Client: The target is a C40 family peptidase from a Burkholderiaceae bacterium: MRKPIVCSNRFHVTIRSATFGLAAVLLLVDGRALGVERALPDVRSDVVVRALTLINTPYRYGGSTPDGGFDCSGLVRYVYNAVTTHQLPRRAEDIGKIGAPIDRSQLEPGDLVFFNTLARAYSHVAIYIGDGRFLHAPARGGKVRIEALDDRYWAARFDGARRVLVDAEAIVRAAPPTRRPLIDRQDDEIRP

The starting binder is: QDDDEYRYYLYMYGEIDEEDVSEEELELFAEIEKRKEEKNKKLNEAFLQKYPPRYKAFKEEQQ

Predicted complex (target, then binder):
């Protein structure tokens, strides 16, 4: 497998003993290191691996647990609850409003992809796992599975993508903002 | 073939009426589902190898 070359990102060091609970190592520099204890590449890998362990779990309308089965957004919430401090909304269309919009050509593992399967925008959500493929709880009668973005059915219904696991900034933003709410920024770092 | 798989998805997502689906098509859809399951098994193994360091530790913990 070309893992170390193909993906090309987080294989920076001898990862073994430095991997667990060492996200803070990435950001030792200042107080933000405490808000981002897990390296972003490790978090994306965690999302994908957790999703892969759920393959063949039956679809269940309204389901959100491995024991009871999943619907599309229930699967996404379950996987993401382990890696974020902020719980995703329950409905696929509401998940489609958070995070940063991502062009299809910029997809990375862990990103969320959305499909119009009921003639409604963002009516179906899945987890992108790399190599043009996504993992989802498909529909009543089906089981959690991997499918291809370039499959005719799915390509025709692709409705956009969202990155809710962006860099350290996204993880920091998910943490509750307990200090300067503020505005009182002397510089216009933000705009309206 | 590709057309059969597209119609399988139309059926799965309620985009065609069930009364317009023959018993022969239902058998075809079941076969398509079975093939997807087999292909999915291989894909799962391939993707799990893509993330071996944390995947191995995480999977052992889950089991």
């Amino acid at each position: 497998m070309r893992k170390p070359i193909v993906c090309s990102n987080r294989f920076h060091v001898t990862i073994r003993s430095a991997t667990f609970g060492l996200a803070a190592v990435l950001l030792l520099v200042d107080g933000r290191a405490l808000g981002v204890e897990r390296a972003l590449p490790d978090v994306r890998s965690d999302v994908v691996v957790r999703a892969l362990t759920l393959i063949n779990t039956p679809y269940r309308y309204g389901g959100s647990t491995p024991d009871g089965g999943f619907d599309c957004s229930g699967l996404v919430r379950y996987v993401y609850n382990a890696v974020t401090t902020h719980q995703l909304p329950r409905r696929a269309e509401d998940i489609g409003k958070i995070g940063a919009p991502i062009d299809r050509s910029q997809l990375e593992p862990g990103d969320l992809v959305f499909f119009n399967t009921l003639a409604r925008a963002y009516s179906h959500v899945a987890i992108y796992i790399g190599d043009g493929r996504f993992l989802h709880a498909p529909a009543r009668g089906g089981k959690v599975r991997i499918e291809a973005l370039d499959d005719r059915y799915w390509a025709a219904r692709f409705d956009g993508a969202r990155r809710v696991l962006v860099d350290a900034e996204a993880i920091v933003r998910a943490a509750p903002p307990t200090r300067r709410p503020l505005i009182d920024r002397q510089d216009d770092e933000i705009r309206p | 073939q590709d057309d059969d798989e597209y119609r399988y998805y139309l059926y799965m997502y309620g985009e065609i009426d069930e009364e317009d689906v023959s018993e022969e098509e239902l058998e075809l859809f079941a076969e398509i589902e079975k093939r997807k399951e087999e292909k999915n098994k291989k894909l799962n193994e391939a993707f799990l190898q893509k993330y071996p360091p944390r995947y191995k530790a995480f999977k052992e913990e889950q089991q």

Consultant: All structures and binding outcomes here are predictions, with no measurements behind them.

Client: Binder Phe47 rests against target Leu52, Ile129, Gly130, Asp131 and Arg133, and binder Tyr55 against target Val49. Does mutating phenylalanine 47 to arginine and tyrosine 55 to tryptophan raise, lower or preserve binding?

Consultant: It lowers predicted binding sharply, so the starting binder remains our reference. Arg47 gains backbone hydrogen bonds and a salt bridge to Asp131 but sits near positive Arg133, while Trp55 loses Val49. Repulsion and poorer packing could both contribute.

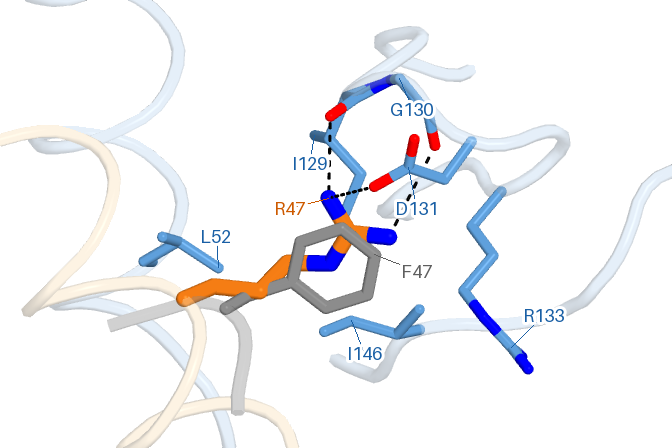
Phenylalanine 47 to arginine near target Leu52, Asp131 and Arg133, with the old side chain gray, the new orange and target residues blue. The close-ups each come from a single predicted structure, whose polar contacts are dashed; only those that persist from model to model count as bonds in the text.

Client: Binder Tyr8 hydrogen-bonds to target Arg145. If we mutate tyrosine 8 to aspartate, should we expect improvement?

Consultant: No, expect no meaningful change. The shorter Asp8 makes no lasting contact, suggesting that bond is dispensable.

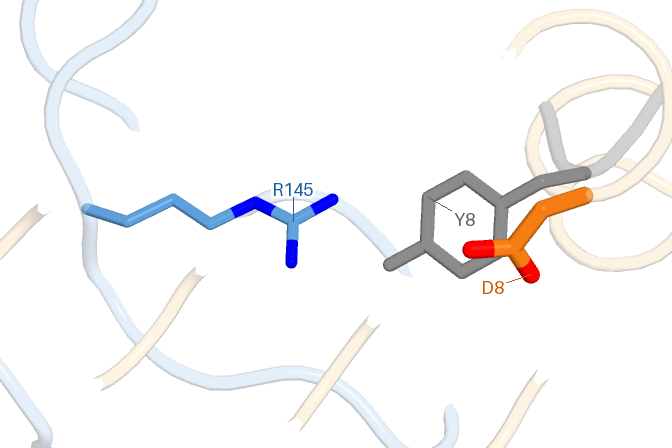
Tyrosine 8 to aspartate, with target Arg145.

Client: Binder Leu10 grazes target Tyr153 and Arg157. Would the leucine 10 to isoleucine variant outcompete the reference?

Consultant: Plausibly not; they are predicted to be evenly matched. Ile10 settles against Tyr153, but the binder shifts and loses contacts along its second helix, perhaps cancelling the gain.

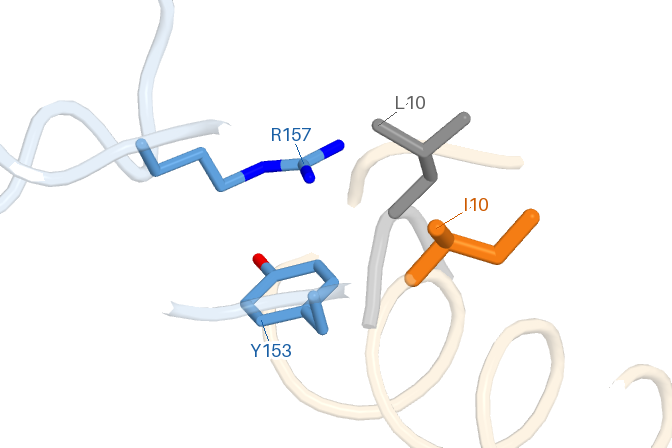
Leucine 10 to isoleucine, with target Tyr153 and Arg157.

Client: Binder Tyr13 lies among target Thr117, Pro138, Ala139, Tyr153 and Trp154, hydrogen-bonding to Pro138's backbone. Binder Pro52 has no stable partner. What do tyrosine 13 to methionine and proline 52 to serine do to binding?

Consultant: They raise predicted binding, and this variant becomes the reference. Met13 keeps those neighbours without the hydrogen bond, and Ser52 meets target Val49. Flexible methionine may fit more easily, and removing proline may steady the second helix, but their effects cannot be separated.

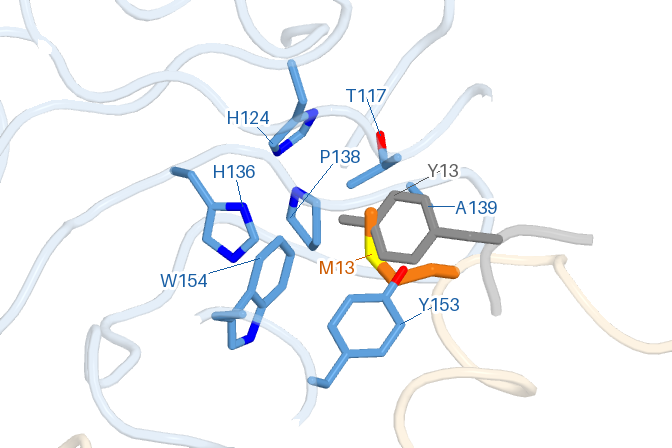
Tyrosine 13 to methionine, with target Pro138, Tyr153 and Trp154.

Client: Binder Leu10 now leans on target Tyr153, while binder Met12 skims the area around target Pro138 and Arg145. Should leucine 10 to phenylalanine with methionine 12 to leucine help?

Consultant: No, expect similar binding. Phe10 keeps Tyr153 and Leu12 rests on Pro138, apparently an even exchange of hydrophobic groups.

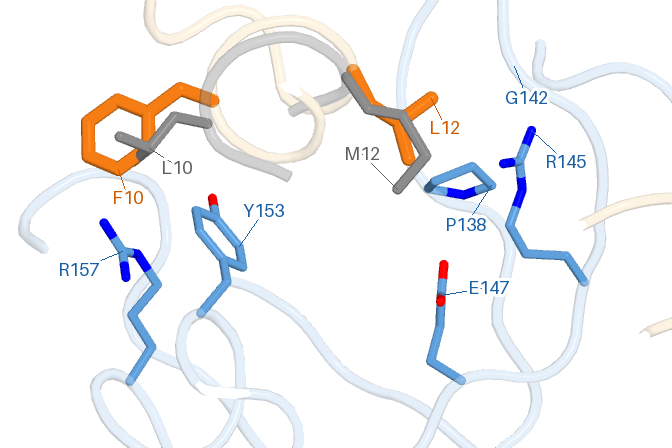
Leucine 10 to phenylalanine and methionine 12 to leucine, with target Pro138 and Tyr153.

Client: Binder Asp3 forms a salt bridge with target Arg152, and binder Glu5 sits near like-charged target Asp151. Would aspartate 3 to serine with glutamate 5 to methionine beat the reference?

Consultant: Plausibly not; the predictions put them level. Both new residues only brush those partners, so lost attraction may offset relieved repulsion.

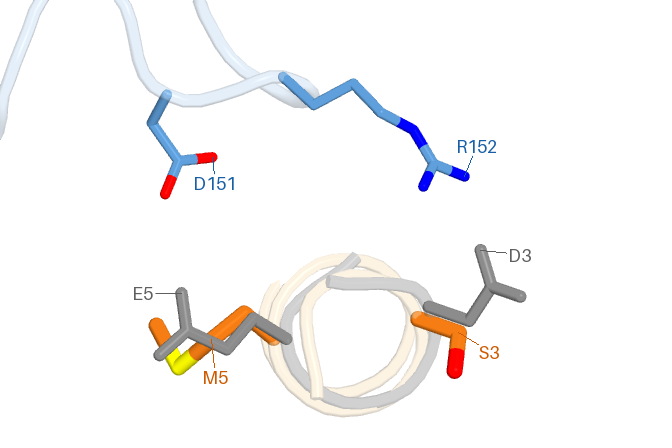
Aspartate 3 to serine and glutamate 5 to methionine, with target Asp151 and Arg152.

Client: Binder Lys50 pairs with target Asp131. Does lysine 50 to tyrosine raise, lower or preserve binding?

Consultant: It preserves predicted binding. Tyr50 contacts target Val25 and Leu26 instead, possibly making up for the salt bridge with hydrophobic contact.

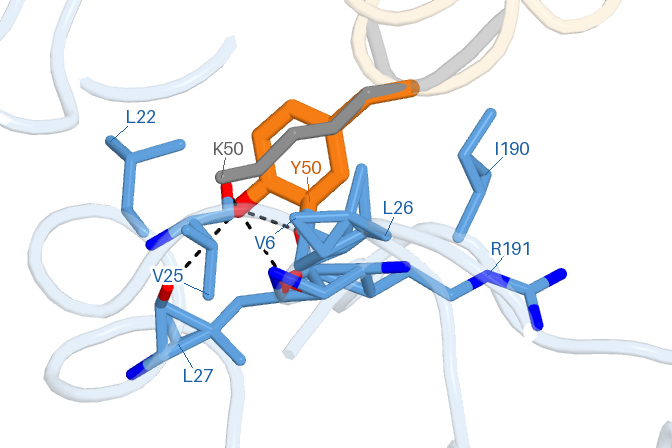
Lysine 50 to tyrosine, with target Val25 and Leu26 and the old binder overlaid on the new pose.

Client: Binder Asn44 touches target Ile55. If we mutate asparagine 44 to phenylalanine, should the binder improve?

Consultant: No, expect little difference. The ring reaches target Leu52 as well as Ile55, and the binder shifts. The contacts don't explain why the extra packing brings no benefit.

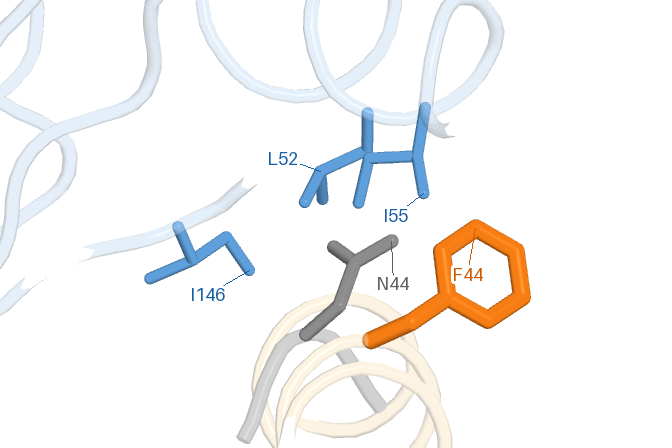
Asparagine 44 to phenylalanine, with target Leu52 and Ile55 and the old binder overlaid on the new pose.

Client: Binder Tyr9 hydrogen-bonds to target Glu147 and Asp151 and lies against Tyr153 and Trp154. Binder Leu43 contacts target Arg133 and Ile146. Would tyrosine 9 to isoleucine with leucine 43 to asparagine outcompete the reference?

Consultant: No, it is predicted to lose heavily. Ile9 keeps the aromatic neighbours but has no hydroxyl for those bonds, and polar Asn43 scarcely reaches its partners. Either loss, or both, could be responsible.

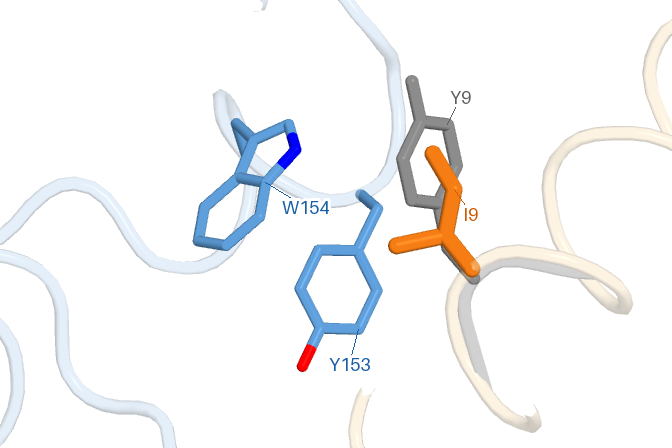
Tyrosine 9 to isoleucine, with target Tyr153 and Trp154 and the old binder overlaid on the new pose.

Client: Binder Phe58 has no persistent target contact in the reference. How does phenylalanine 58 to tyrosine affect binding?

Consultant: It raises predicted binding, making this variant the reference. Tyr58 lies against target Val49, Arg50 and Thr53, and binder Arg54 gains a salt bridge to target Asp42. A ring with a polar tip probably suits this partly polar stretch of helix.

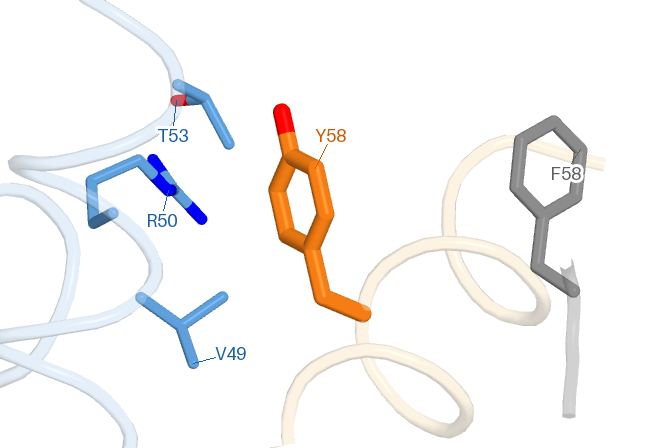
Phenylalanine 58 to tyrosine, with target Val49, Arg50 and Thr53 and the old binder overlaid on the new pose.

Client: Binder Asn40 nestles against target Arg145 and Ile146, hydrogen-bonding to the latter's backbone. Should we expect a gain from asparagine 40 to phenylalanine?

Consultant: No, expect a large decline. Phe40 keeps both neighbours but loses the bond, and binder Arg54 loses its bridge to target Asp42. The site likely needs a compact polar group to satisfy that backbone.

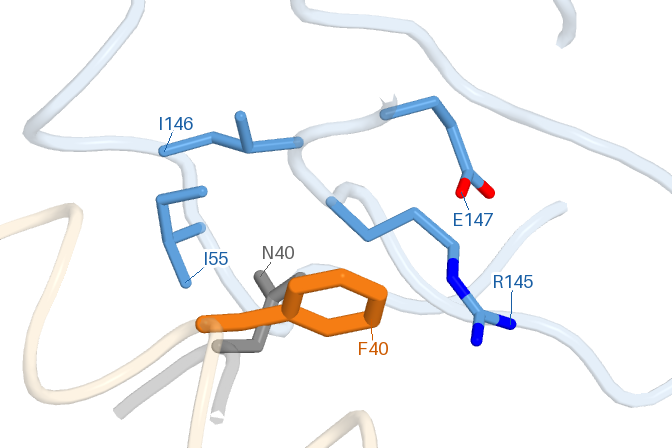
Asparagine 40 to phenylalanine, with target Arg145 and Ile146.

Client: Binder Met12 lightly contacts target Pro138, Ala139, Arg140, Arg145 and Glu147. Would methionine 12 to leucine alone beat the reference?

Consultant: Plausibly not; their modelled binding is comparable. Leu12 also makes only glancing contacts, which probably contribute little.

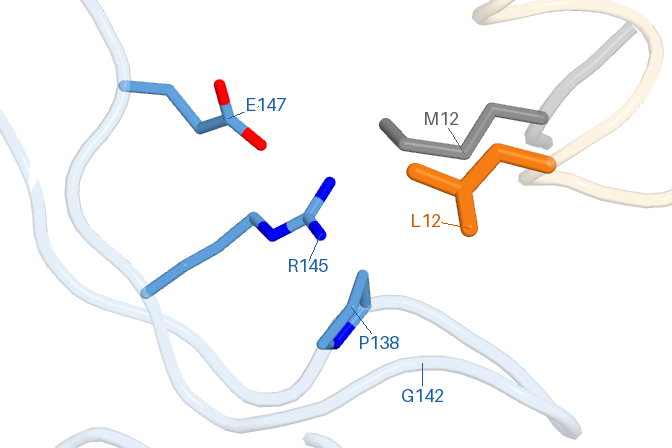
Methionine 12 to leucine, with target Pro138, Gly142 and Arg145.

Client: From those same light contacts, does methionine 12 to tyrosine raise, lower or preserve binding?

Consultant: It preserves computed binding. Tyr12 fits against target Pro138, Gly142 and Arg145 and hydrogen-bonds to Arg145. Why these additions yield no gain is unclear.

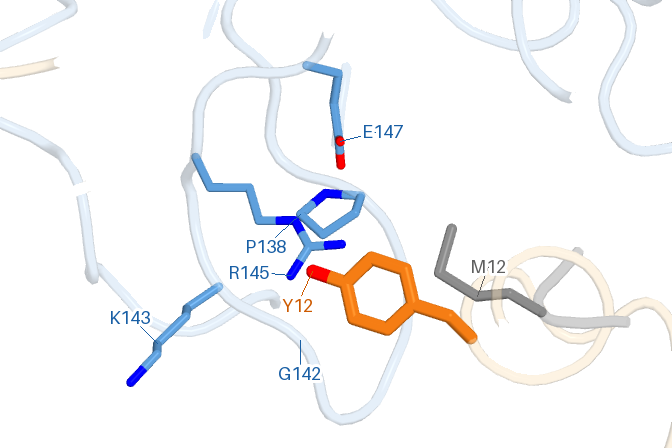
Methionine 12 to tyrosine, with target Pro138, Gly142 and Arg145.

Client: Binder Leu10 touches target Tyr153, and binder Tyr58 covers target Val49, Arg50 and Thr53. Should leucine 10 to histidine with tyrosine 58 to tryptophan improve things?

Consultant: No, expect a decline. His10 keeps Tyr153 and hydrogen-bonds to target Arg157, which loses its salt bridge to binder Glu15. Bulkier Trp58 retains only Arg50. Either disruption might explain the drop.

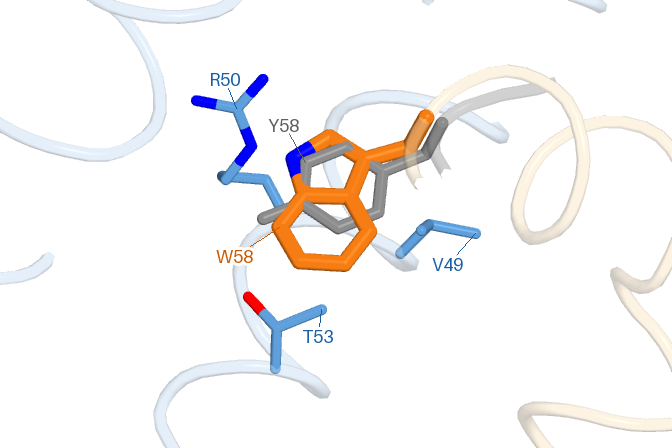
Tyrosine 58 to tryptophan, with target Val49, Arg50 and Thr53.

Client: Binder Tyr55 sits against target Val49. Would the tyrosine 55 to leucine variant outcompete the reference?

Consultant: No, it is expected to lose. Leu55 still meets Val49, but binder Tyr51 gives up target Pro109 and its bond to target Ile129's backbone. The original ring may help seat this end of the helix.

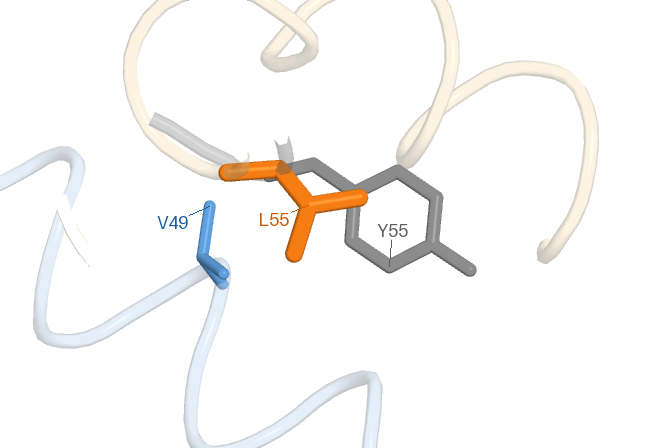
Tyrosine 55 to leucine, with target Val49.

Client: Binder Tyr51 contacts target Ser45, Val48 and Pro109, besides making that backbone bond. What does tyrosine 51 to asparagine do to binding?

Consultant: It preserves predicted binding. Asn51 hydrogen-bonds to Ser45 and touches target Val49, which may compensate. The Ile129 bond therefore seems replaceable.

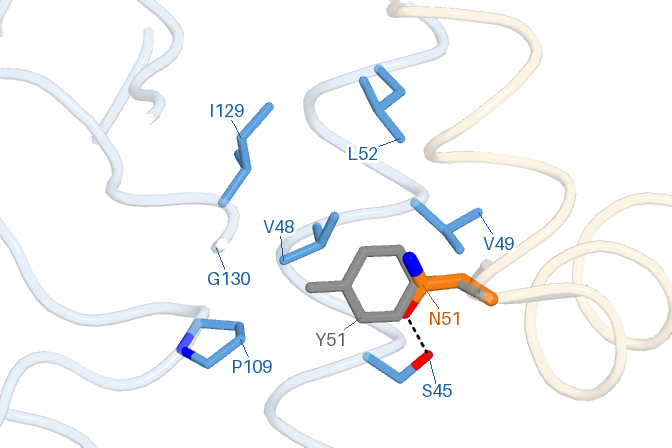
Tyrosine 51 to asparagine, with target Ser45, Val49 and Ile129.

Client: Binder Tyr6 lies along target Arg152 and Tyr153 and hydrogen-bonds to Arg157. If we mutate tyrosine 6 to histidine, should we expect improvement?

Consultant: No, expect weaker binding. His6 keeps the packing but loses the bond, probably because it is shorter. Binder Arg54 also loses a salt bridge to target Asp46.

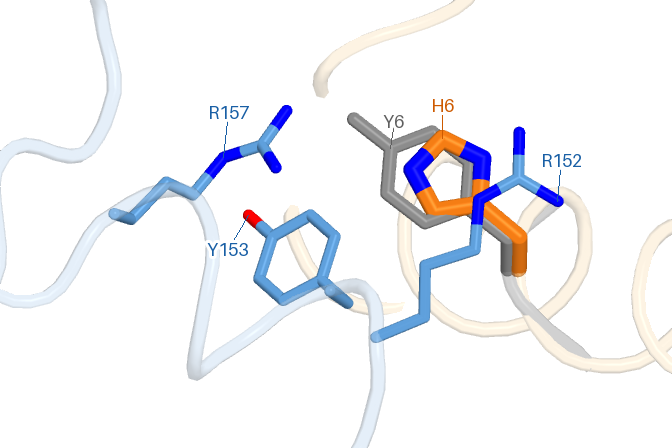
Tyrosine 6 to histidine, with target Arg152, Tyr153 and Arg157 and the old binder overlaid on the new pose.

Client: Which design is best overall?

Consultant: The one carrying tyrosine 13 to methionine, proline 52 to serine and phenylalanine 58 to tyrosine, predicted to bind far better than the start: QDDDEYRYYLYMMGEIDEEDVSEEELELFAEIEKRKEEKNKKLNEAFLQKYSPRYKAYKEEQQ

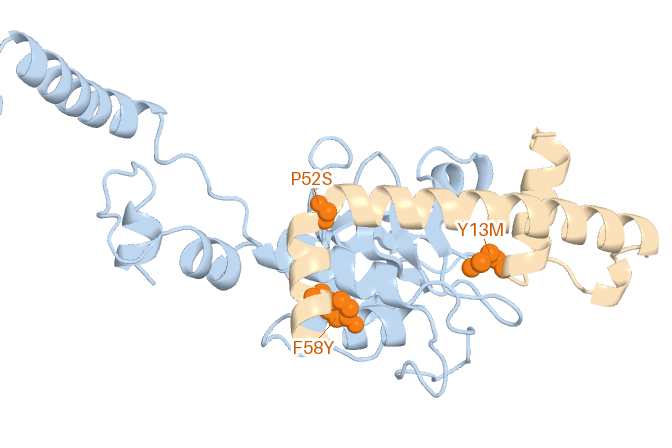
The final complex, with the target pale blue, the binder pale orange and mutated side chains as orange spheres.

Client: What does this target want from a binder?

Consultant: On the binder's first helix, the predictions favor tyrosine at 6 and probably 9, combining packing around target Tyr153 with hydrogen bonds. They also favor Met13 together with Ser52 on the second helix. Along that helix they prefer a compact hydrogen-bonding asparagine at 40, tyrosines at 55 and 58 over target Val49, and probably hydrophobic Leu43 and Phe47. The evidence for 9, 43 and 47 comes only from paired mutations.

They disfavor histidine at 6, phenylalanine at 40 and leucine at 55, as well as the binder pairs Arg47 with Trp55, Ile9 with Asn43, and His10 with Trp58. Positions 3, 5, 8, 10, 12, 44, 50 and 51 accept some substitutions without predicted gain, so an added contact alone is a poor guide to a better binder.